# Mutating a nanobody against a transposase IS200-like domain-containing protein

Target, a bacterial transposase IS200-like domain-containing protein: MPGTYSQILLHIVYSTKHREPWITDDIAERLYSYIGGIVRAEGGSLYSIGGIEDHVHLYLRWKPGTAVSDLMRTVKARSSLWIHNTFPHMAAFAWQEGYSVFSVSKSQEDAVKRYIATQAEHHQKGDFKSELLRLLRAHGVEFEERYVFD

Starting nanobody, numbered sequentially along its chain: QVQLQESGGGLVQAGGSLRLSCAASGRTSSRFTMGWFRQAPGKEREFVTAIFGSGGLTNYADSVKGRFTISRDNAKNTAYLQMNSLKPEDTAVYYCAGVSGFFSVFDEFYRYWGQGTQVTVSS

In silico complex, binder last:
């Protein structure tokens, strides 16, 4: 088959269950490293990762042959198990069901990167709910607000 | 408020080594990323490497993998870039950069920047 050419750039956002502030400074480094390893092992390229205590942003290049849902299932399952095994006092840790994913065209890449960097710079705590709703609307995603944070 | 100062640049022959340092003054946290970017004459600034926190998360540009190593001494608030097997293509101004809360290969994420240090690799 002739060569397949792709550029699939994704902004992925997801939170802890009930937005509990589980991801403290002493956990973040190891957790982000663990997530980065999963993305690489699954064939992706992790460009950026960050957030505060209740959510994670990923900016990555993905491949055309595997569903984003498969990646996120693996990330959530393995990172949850790793947390439970590594930090006994975090047995109640869980990710929220679901995630948000937004495609990014190459021509829009700089604007999206600046948008995400602005969020990181301002340390938005407690405003994640409003920001996620804003992202969903800006990308034209249909949703019912009562279900977004189940 | 963070200020970054690079040191260790200079002239070296191909195949040689240099070690760059980036001292951060001001308050940083375990979520602080220190990175290195470089810009050769006539080219856009490019990512070289970055280190998050105490070193659990790093990344390297493909062009430097296996030759460059980033490390960090959190007690001294200083990142180091060990550059081995240098090539003329590594000639550039090297910039240290920093940001809290994110690890990234993109310069748009970095808030704090040093003034740059020249590295010149002669053939």
């Amino acid at each position: 088959m002739p060569g397949t050419y792709s550029q699939i750039l994704l902004h992925i956002v997801y939170s802890t269950k009930h937005r509990e502030p589980w991801i403290t400074d002493d956990i973040a480094e190891r957790l982000y490293s663990y997530i980065g390893g999963i993305v690489r092992a699954e064939g992706g390229s992790l460009y950026s990762i960050g957030g505060i205590e209740d959510h994670v942003h990923l900016y990555l290049r993905w491949k055309p042959g595997t569903a984003v849902s498969d990646l996120m299932r693996t990330v959530k399952a393995r990172s949850s198990l790793w947390i439970h095994n590594t930090f006994p006092h975090m047995a109640a840790f869980a990710w929220q069901e679901g995630y948000s994913v937004f495609s990014v065209s190459k021509s829009q890449e700089d604007a999206v990167k600046r948008y995400i960097a602005t969020q990181a710079e301002h340390h938005q705590k407690g405003d994640f709910k409003s920001e996620l709703l804003r992202l969903l609307r800006a990308h034209g995603v249909e949703f019912e607000e009562r279900y977004v944070f189940d | 408020q963070v200020q970054l100062q690079e040191s260790g640049g200079g002239l070296v022959q191909a195949g040689g080594s240099l070690r760059l340092s980036c001292a951060a003054s001001g308050r940083t946290s375990s979520r602080f990323t220190m990175g290195w970017f470089r810009q050769a004459p006539g080219k856009e600034r490019e990512f070289v490497t970055a280190i998050f926190g105490s070193g659990g998360l790093t990344n390297y540009a493909d062009s430097v993998k296996g030759r460059f190593t980033i490390s960090r001494d959190n007690a001294k608030n200083t990142a180091y870039l060990q550059m081995n097997s240098l090539k003329p293509e590594d000639t550039a101004v090297y910039y240290c950069a920093g940001v809290s809360g994110f690890f990234s290969v993109f310069d748009e994420f970095y808030r704090y920047w040093g003034q740059g240090t020249q590295v010149t690799v002669s053939s």

All structures and binding effects here are computed predictions, not measurements.

## T58S + G101R + F109I + R111Q

Problem: What do one CDR2 mutation and three CDR3 mutations do to the starting template?

Solution: The predicted effect is positive. Binder Arg101 keeps glycine's backbone hydrogen bond with target Gly51 and also reaches the target backbone at Ala120 and His122. Binder Ile109 covers less surface than phenylalanine, Gln111 gives up a salt bridge to target Glu121, and position 58 makes no lasting contact either way. Arginine's reach may outweigh the losses, but no mutation is tested alone. This variant becomes the template.

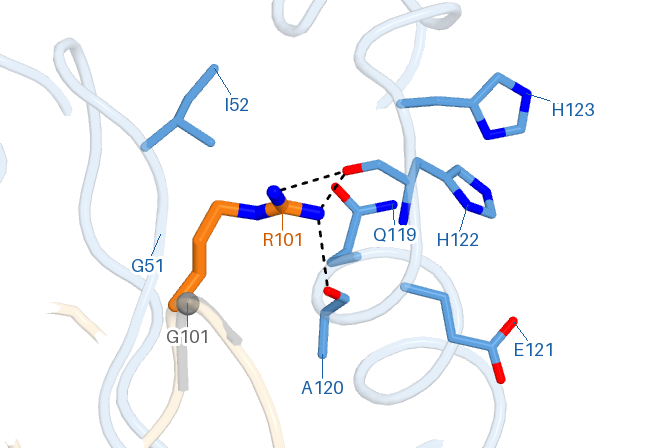
G101R near target Gly51, Ala120 and His122, with the old side chain gray, the new one orange and target residues blue. Throughout, dashed lines are the polar contacts of just the one model drawn; a bond that most other predictions lack is treated as absent in the text.

## R31H + R101K + F106A

Problem: What happens when two arginines are replaced and a CDR3 ring is removed?

Solution: The predicted effect is strongly negative, and the binder cannot be placed reliably. In the template, Arg31 forms a salt bridge with target Asp25, Arg101 bonds to the target backbone, and Phe106 rests against target Tyr47, Tyr59 and Lys113. The replacements probably cannot reproduce this hydrogen bonding and aromatic packing.

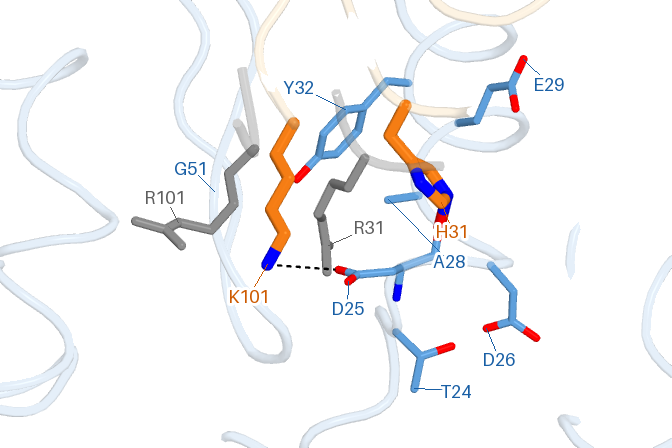
R101K and R31H with target Asp25, Ala28, Glu29 and Gly51.

## S30T + S54N + S100G + S104G

Problem: How does replacing serines in all three CDRs affect the template?

Solution: A large negative effect is predicted. Binder Thr30 loses the hydrogen bond to target Asp25, and Asn54 keeps only its backbone bond to target Glu29. Binder Gly104 lacks the hydroxyl that bonded to target Ser48, while position 100 stays peripheral. The lost bonds, and perhaps a more flexible CDR3, may explain the drop.

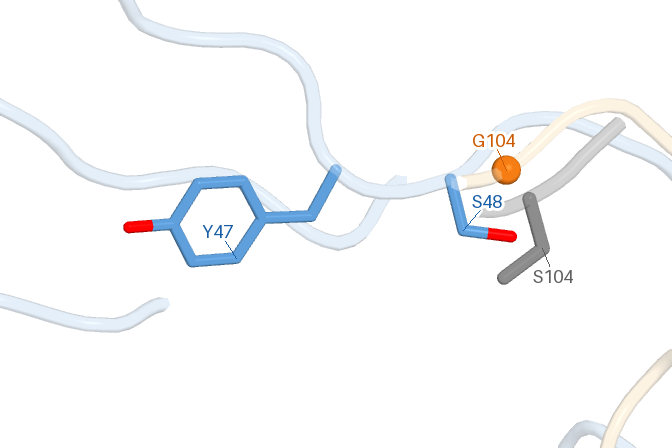
S104G beside target Tyr47 and Ser48.

## F106Y

Problem: What does a hydroxyl on this CDR3 ring change?

Solution: The predicted effect is neutral, so the template keeps Phe106. Tyrosine preserves the packing against target Tyr47, Tyr59 and Lys113 and adds a hydrogen bond to target Glu109. That bond may merely repay the cost of displacing water.

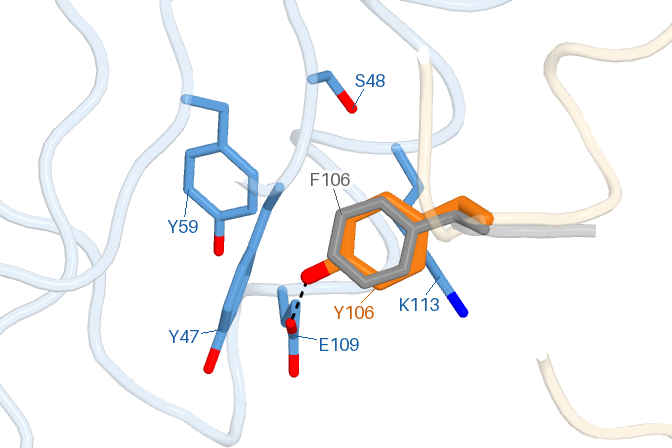
F106Y among target Tyr47, Tyr59, Glu109 and Lys113.

## F52I + S54K + E108K

Problem: How does the template respond to a CDR2 isoleucine and two new lysines?

Solution: The prediction is strongly negative. Binder Ile52 still meets target Glu29 and Tyr32, but Lys54 loses serine's side-chain bond to that glutamate. Binder position 108 trades its salt bridge with target Lys113 for one with Asp110. A nearby opposite charge apparently does not guarantee a benefit, though the individual costs are unknown.

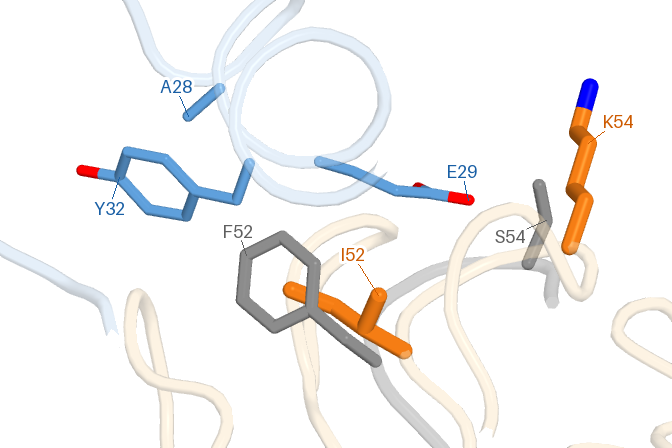
F52I and S54K near target Ala28, Glu29 and Tyr32.

## R31G + G55F + G56L + V105P

Problem: What follows from a glycine in CDR1, more bulk in CDR2 and a proline in CDR3?

Solution: The predicted effect is large and negative, with no dependable binding arrangement. Glycine cannot keep binder Arg31's salt bridge to target Asp25. Proline, which lacks an amide hydrogen, may disrupt binder Val105's backbone pairing with target Tyr47. The replaced CDR2 glycines lie by target Glu29 and Ser33, but their part is unclear.

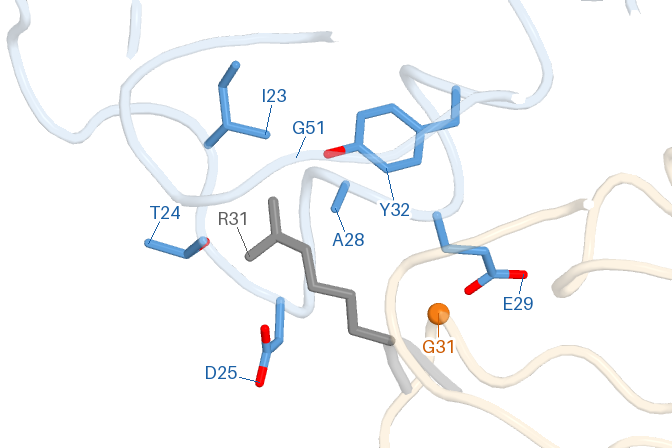
R31G with target Ile23, Asp25, Ala28 and Gly51.

## F52M + L57F + I109F

Problem: What if CDR2 loses one ring and gains another while CDR3 regains phenylalanine?

Solution: A positive effect is predicted. Where binder Leu57 touched target Tyr32 and Ser33, Phe57 spreads over target Ser33, Gly36, Gly37, Arg40 and Leu46. Glycines leave a shallow patch on a helix, which plausibly suits a flat ring. Binder Met52 covers target Tyr32 and Ser33, and binder Phe109 recovers contact with target Ser48 and Lys113. All three enter the template, their separate contributions unresolved.

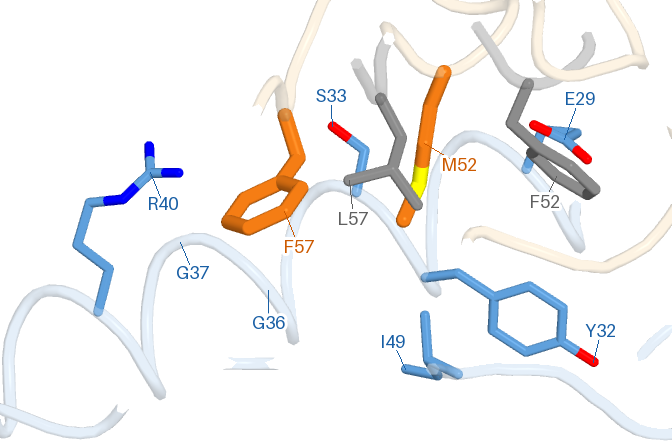
L57F and F52M along target Tyr32, Ser33, Gly36, Gly37 and Arg40.

## F32L + F57L + S100E + F106D

Problem: How do two leucines and two acidic side chains fare?

Solution: Their predicted effect is strongly negative, and no reliable complex emerges. Binder positions 32 and 100 previously only grazed target Glu29, which a new glutamate might repel. Binder Asp106 puts a charge where a ring lay against target Tyr47, Tyr59 and Glu109, a likely mismatch. Earlier templates carried Leu57, so that reversion alone seems an insufficient explanation.

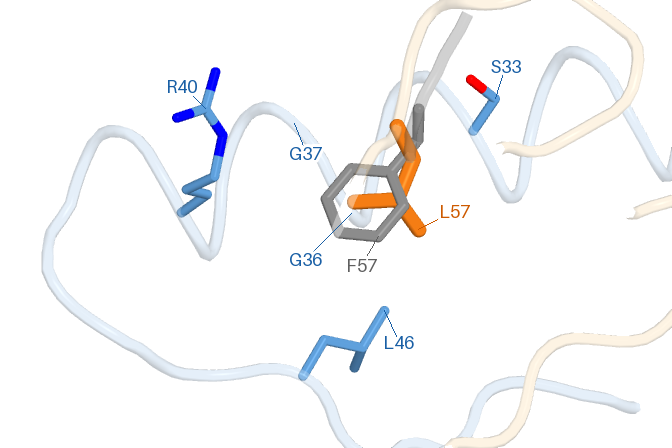
F57L beside target Ser33, Gly36, Gly37, Arg40 and Leu46.

## F103I

Problem: What does a branched side chain do in place of this CDR3 ring?

Solution: The predicted effect is negative. The backbone bond with target Ile49 survives, so direct contacts do not explain the result. Binder Phe57 loses its backbone bond to target Ser33, which hints that the ring at 103 helps position the neighboring loop.

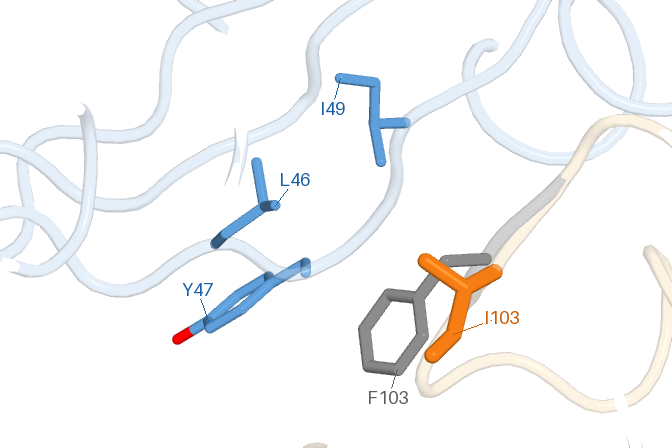
F103I near target Leu46, Tyr47 and Ile49.

## G53R + G56A + N59M + S104E

Problem: What comes of enlarging three CDR2 residues and one in CDR3?

Solution: The prediction is negative. Binder Met59 exchanges a hydrogen bond to target Leu46 for packing against Tyr47. Binder Arg53 and Glu104 retain bonds to target Glu29 and Ser48, respectively, although position 104 loses serine's close packing. Binder Ala56 remains marginal. A new salt bridge from binder Asp62 to target Arg61 apparently does not make up the difference.

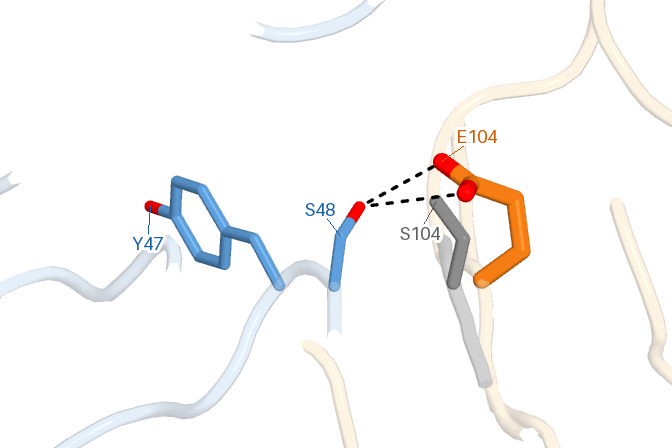
S104E beside target Tyr47 and Ser48.

## E108Y

Problem: How does an aromatic ring compare with this CDR3 acid?

Solution: The mutation has a negative predicted effect. Tyrosine lies against target Lys113, Arg114 and Ala117 but forfeits the salt bridge to that lysine. Binder Arg101 also loses its backbone pairing with target Gly51. Charge pairing seems worth more here than extra packing.

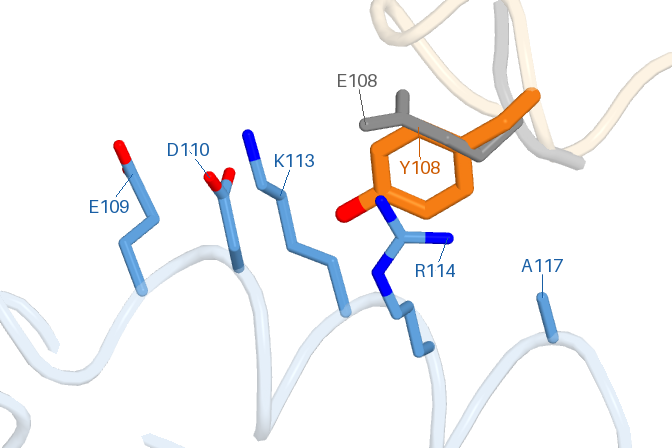
E108Y near target Asp110, Lys113, Arg114 and Ala117.

## T33A

Problem: What happens when this CDR1 threonine is trimmed?

Solution: The prediction is essentially unchanged, and Thr33 stays in the template. Alanine loses a hydrogen bond to target Glu29, while binder Ser54 gains one to target Ser33. The original bond may be worth little, or its loss may be offset.

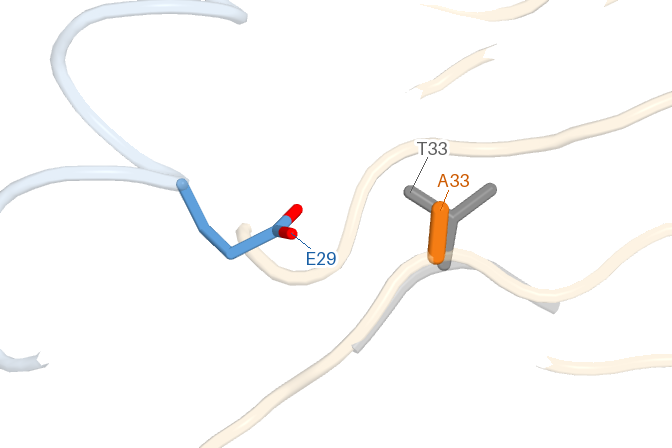
T33A beside target Glu29.

## F102W

Problem: What does a larger ring do at this CDR3 position?

Solution: The predicted effect is positive. The template's Phe102 touches target Gly50 and Ile116, and tryptophan extends this to target Ile49, Gly51, His57 and Ala120. Its broader indole probably fills the space between the glycine-bearing strand and the adjacent helix more completely. As the only mutation, it earns the credit and joins the template.

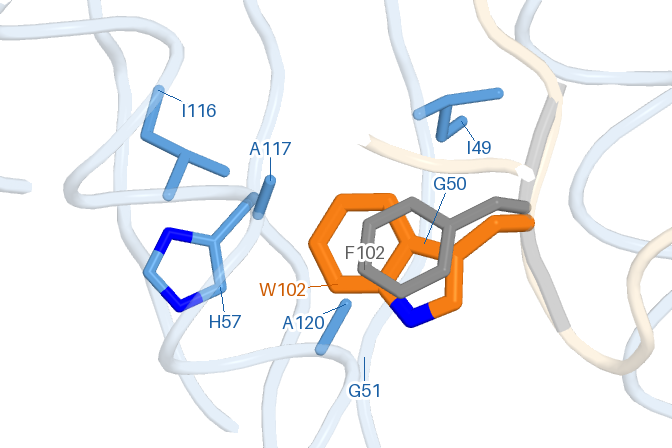
F102W among target Ile49, Gly50, Gly51, His57, Ile116 and Ala120.

## G56T + F57S + V105K + F109W

Problem: How do three polar residues and another tryptophan affect CDR2 and CDR3?

Solution: A strongly negative effect is predicted, and the binder's placement becomes uncertain. Binder Ser57 lacks the ring that covered the target helix, and Lys105 puts a charge where valine met target Tyr47. Binder Trp109 may crowd target Ile116 and Ala117. Any of these could contribute.

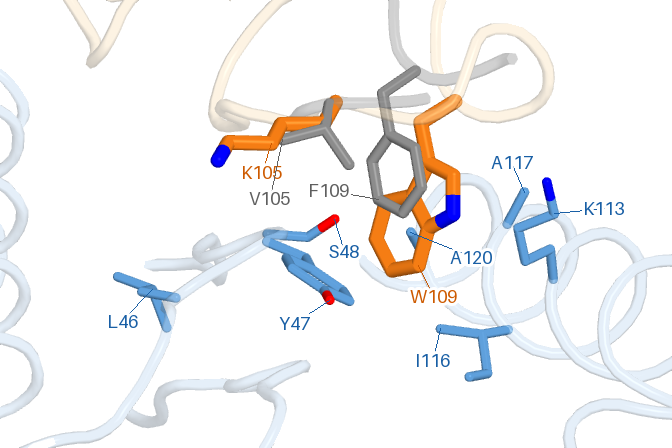
F109W and V105K with target Tyr47, Ser48, Ile116 and Ala117.

## F103V

Problem: How does valine compare with phenylalanine at this CDR3 position?

Solution: Its predicted effect is negative. Backbone pairing with target Ile49 persists, but binder Phe57 loses contact with target Gly37, and binder Asn59 loses its bond to target Leu46. As with isoleucine, the losses appear in CDR2, suggesting a supporting role for the ring.

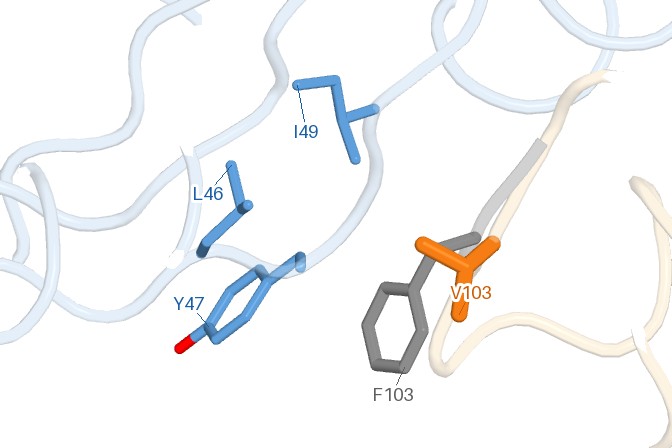
F103V near target Leu46, Tyr47 and Ile49.

## G56L

Problem: What does this CDR2 leucine do on its own?

Solution: A neutral effect is predicted, and the template keeps glycine. Binder positions 55 and 56 lose backbone bonds to target Ser33, while binder Ser54 gains bonds to target Glu29. The loop seems able to adjust, so G56L alone is unlikely to explain the earlier combined variant's decline.

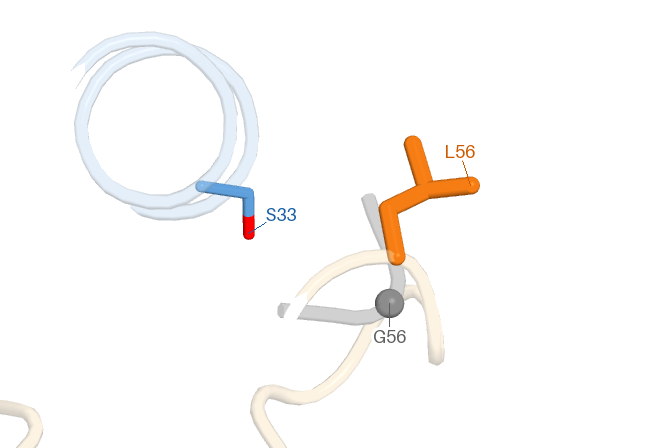
G56L beside target Ser33.

## V99I + W102F + E108G

Problem: What results from enlarging one CDR3 residue and shrinking two others?

Solution: The predicted effect is strongly negative. Binder Phe102 holds none of tryptophan's contacts steadily, Gly108 loses the salt bridge to target Lys113, and position 99 remains peripheral. Because Phe102 did engage the target in earlier templates, the combination probably disturbs the loop beyond simply shrinking a ring.

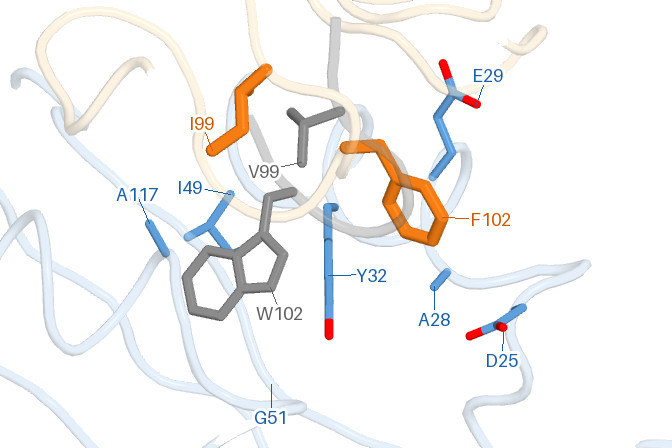
W102F and V99I with target Glu29, Tyr32, Ile49 and Gly51.

## The resulting design

The best design carries F52M + L57F + T58S + G101R + F102W + R111Q. Relative to the start, the predicted effect is strongly positive, and the interface is modelled with confidence.

Its sequence: QVQLQESGGGLVQAGGSLRLSCAASGRTSSRFTMGWFRQAPGKEREFVTAIMGSGGFSNYADSVKGRFTISRDNAKNTAYLQMNSLKPEDTAVYYCAGVSRWFSVFDEFYQYWGQGTQVTVSS

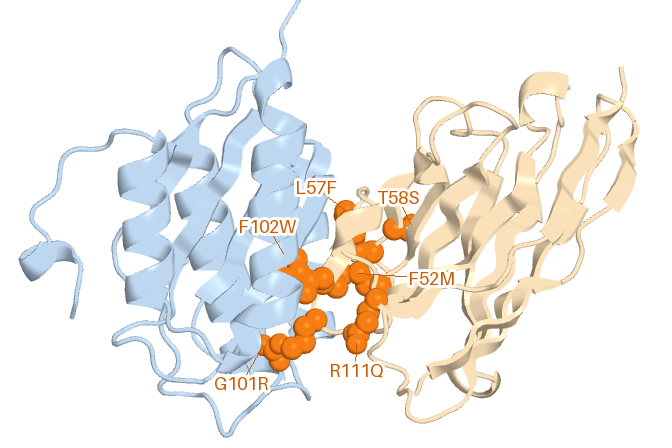
The whole final complex, with the target pale blue, the binder pale orange and side chains that differ from the start as orange spheres.

## What this target wants from a binder

The predictions favor a CDR3 whose backbone pairs with target Ile49 and Tyr47 through binder positions 103 and 105. Around this pairing they favor rings: tryptophan at 102 over target Gly50 and Gly51, phenylalanine at 103, and phenylalanine or tyrosine at 106. The best design also has Phe109 against target Ile116 and Ala117, with binder Met52 and Phe57 covering the helix around target Ser33, although these were tested only in combinations.

The favored polar contacts join binder Glu108 to target Lys113 and, less certainly, binder Ser104 to target Ser48. Binder Arg101 ends up engaging target Asp25 and nearby backbone, a role first held by binder Arg31.

The predictions disfavor isoleucine or valine at binder position 103 and removal of the acid at 108. Combined variants also caution against proline or lysine at 105 and small or acidic residues at 106. Binder positions 33 and 56 appear more forgiving.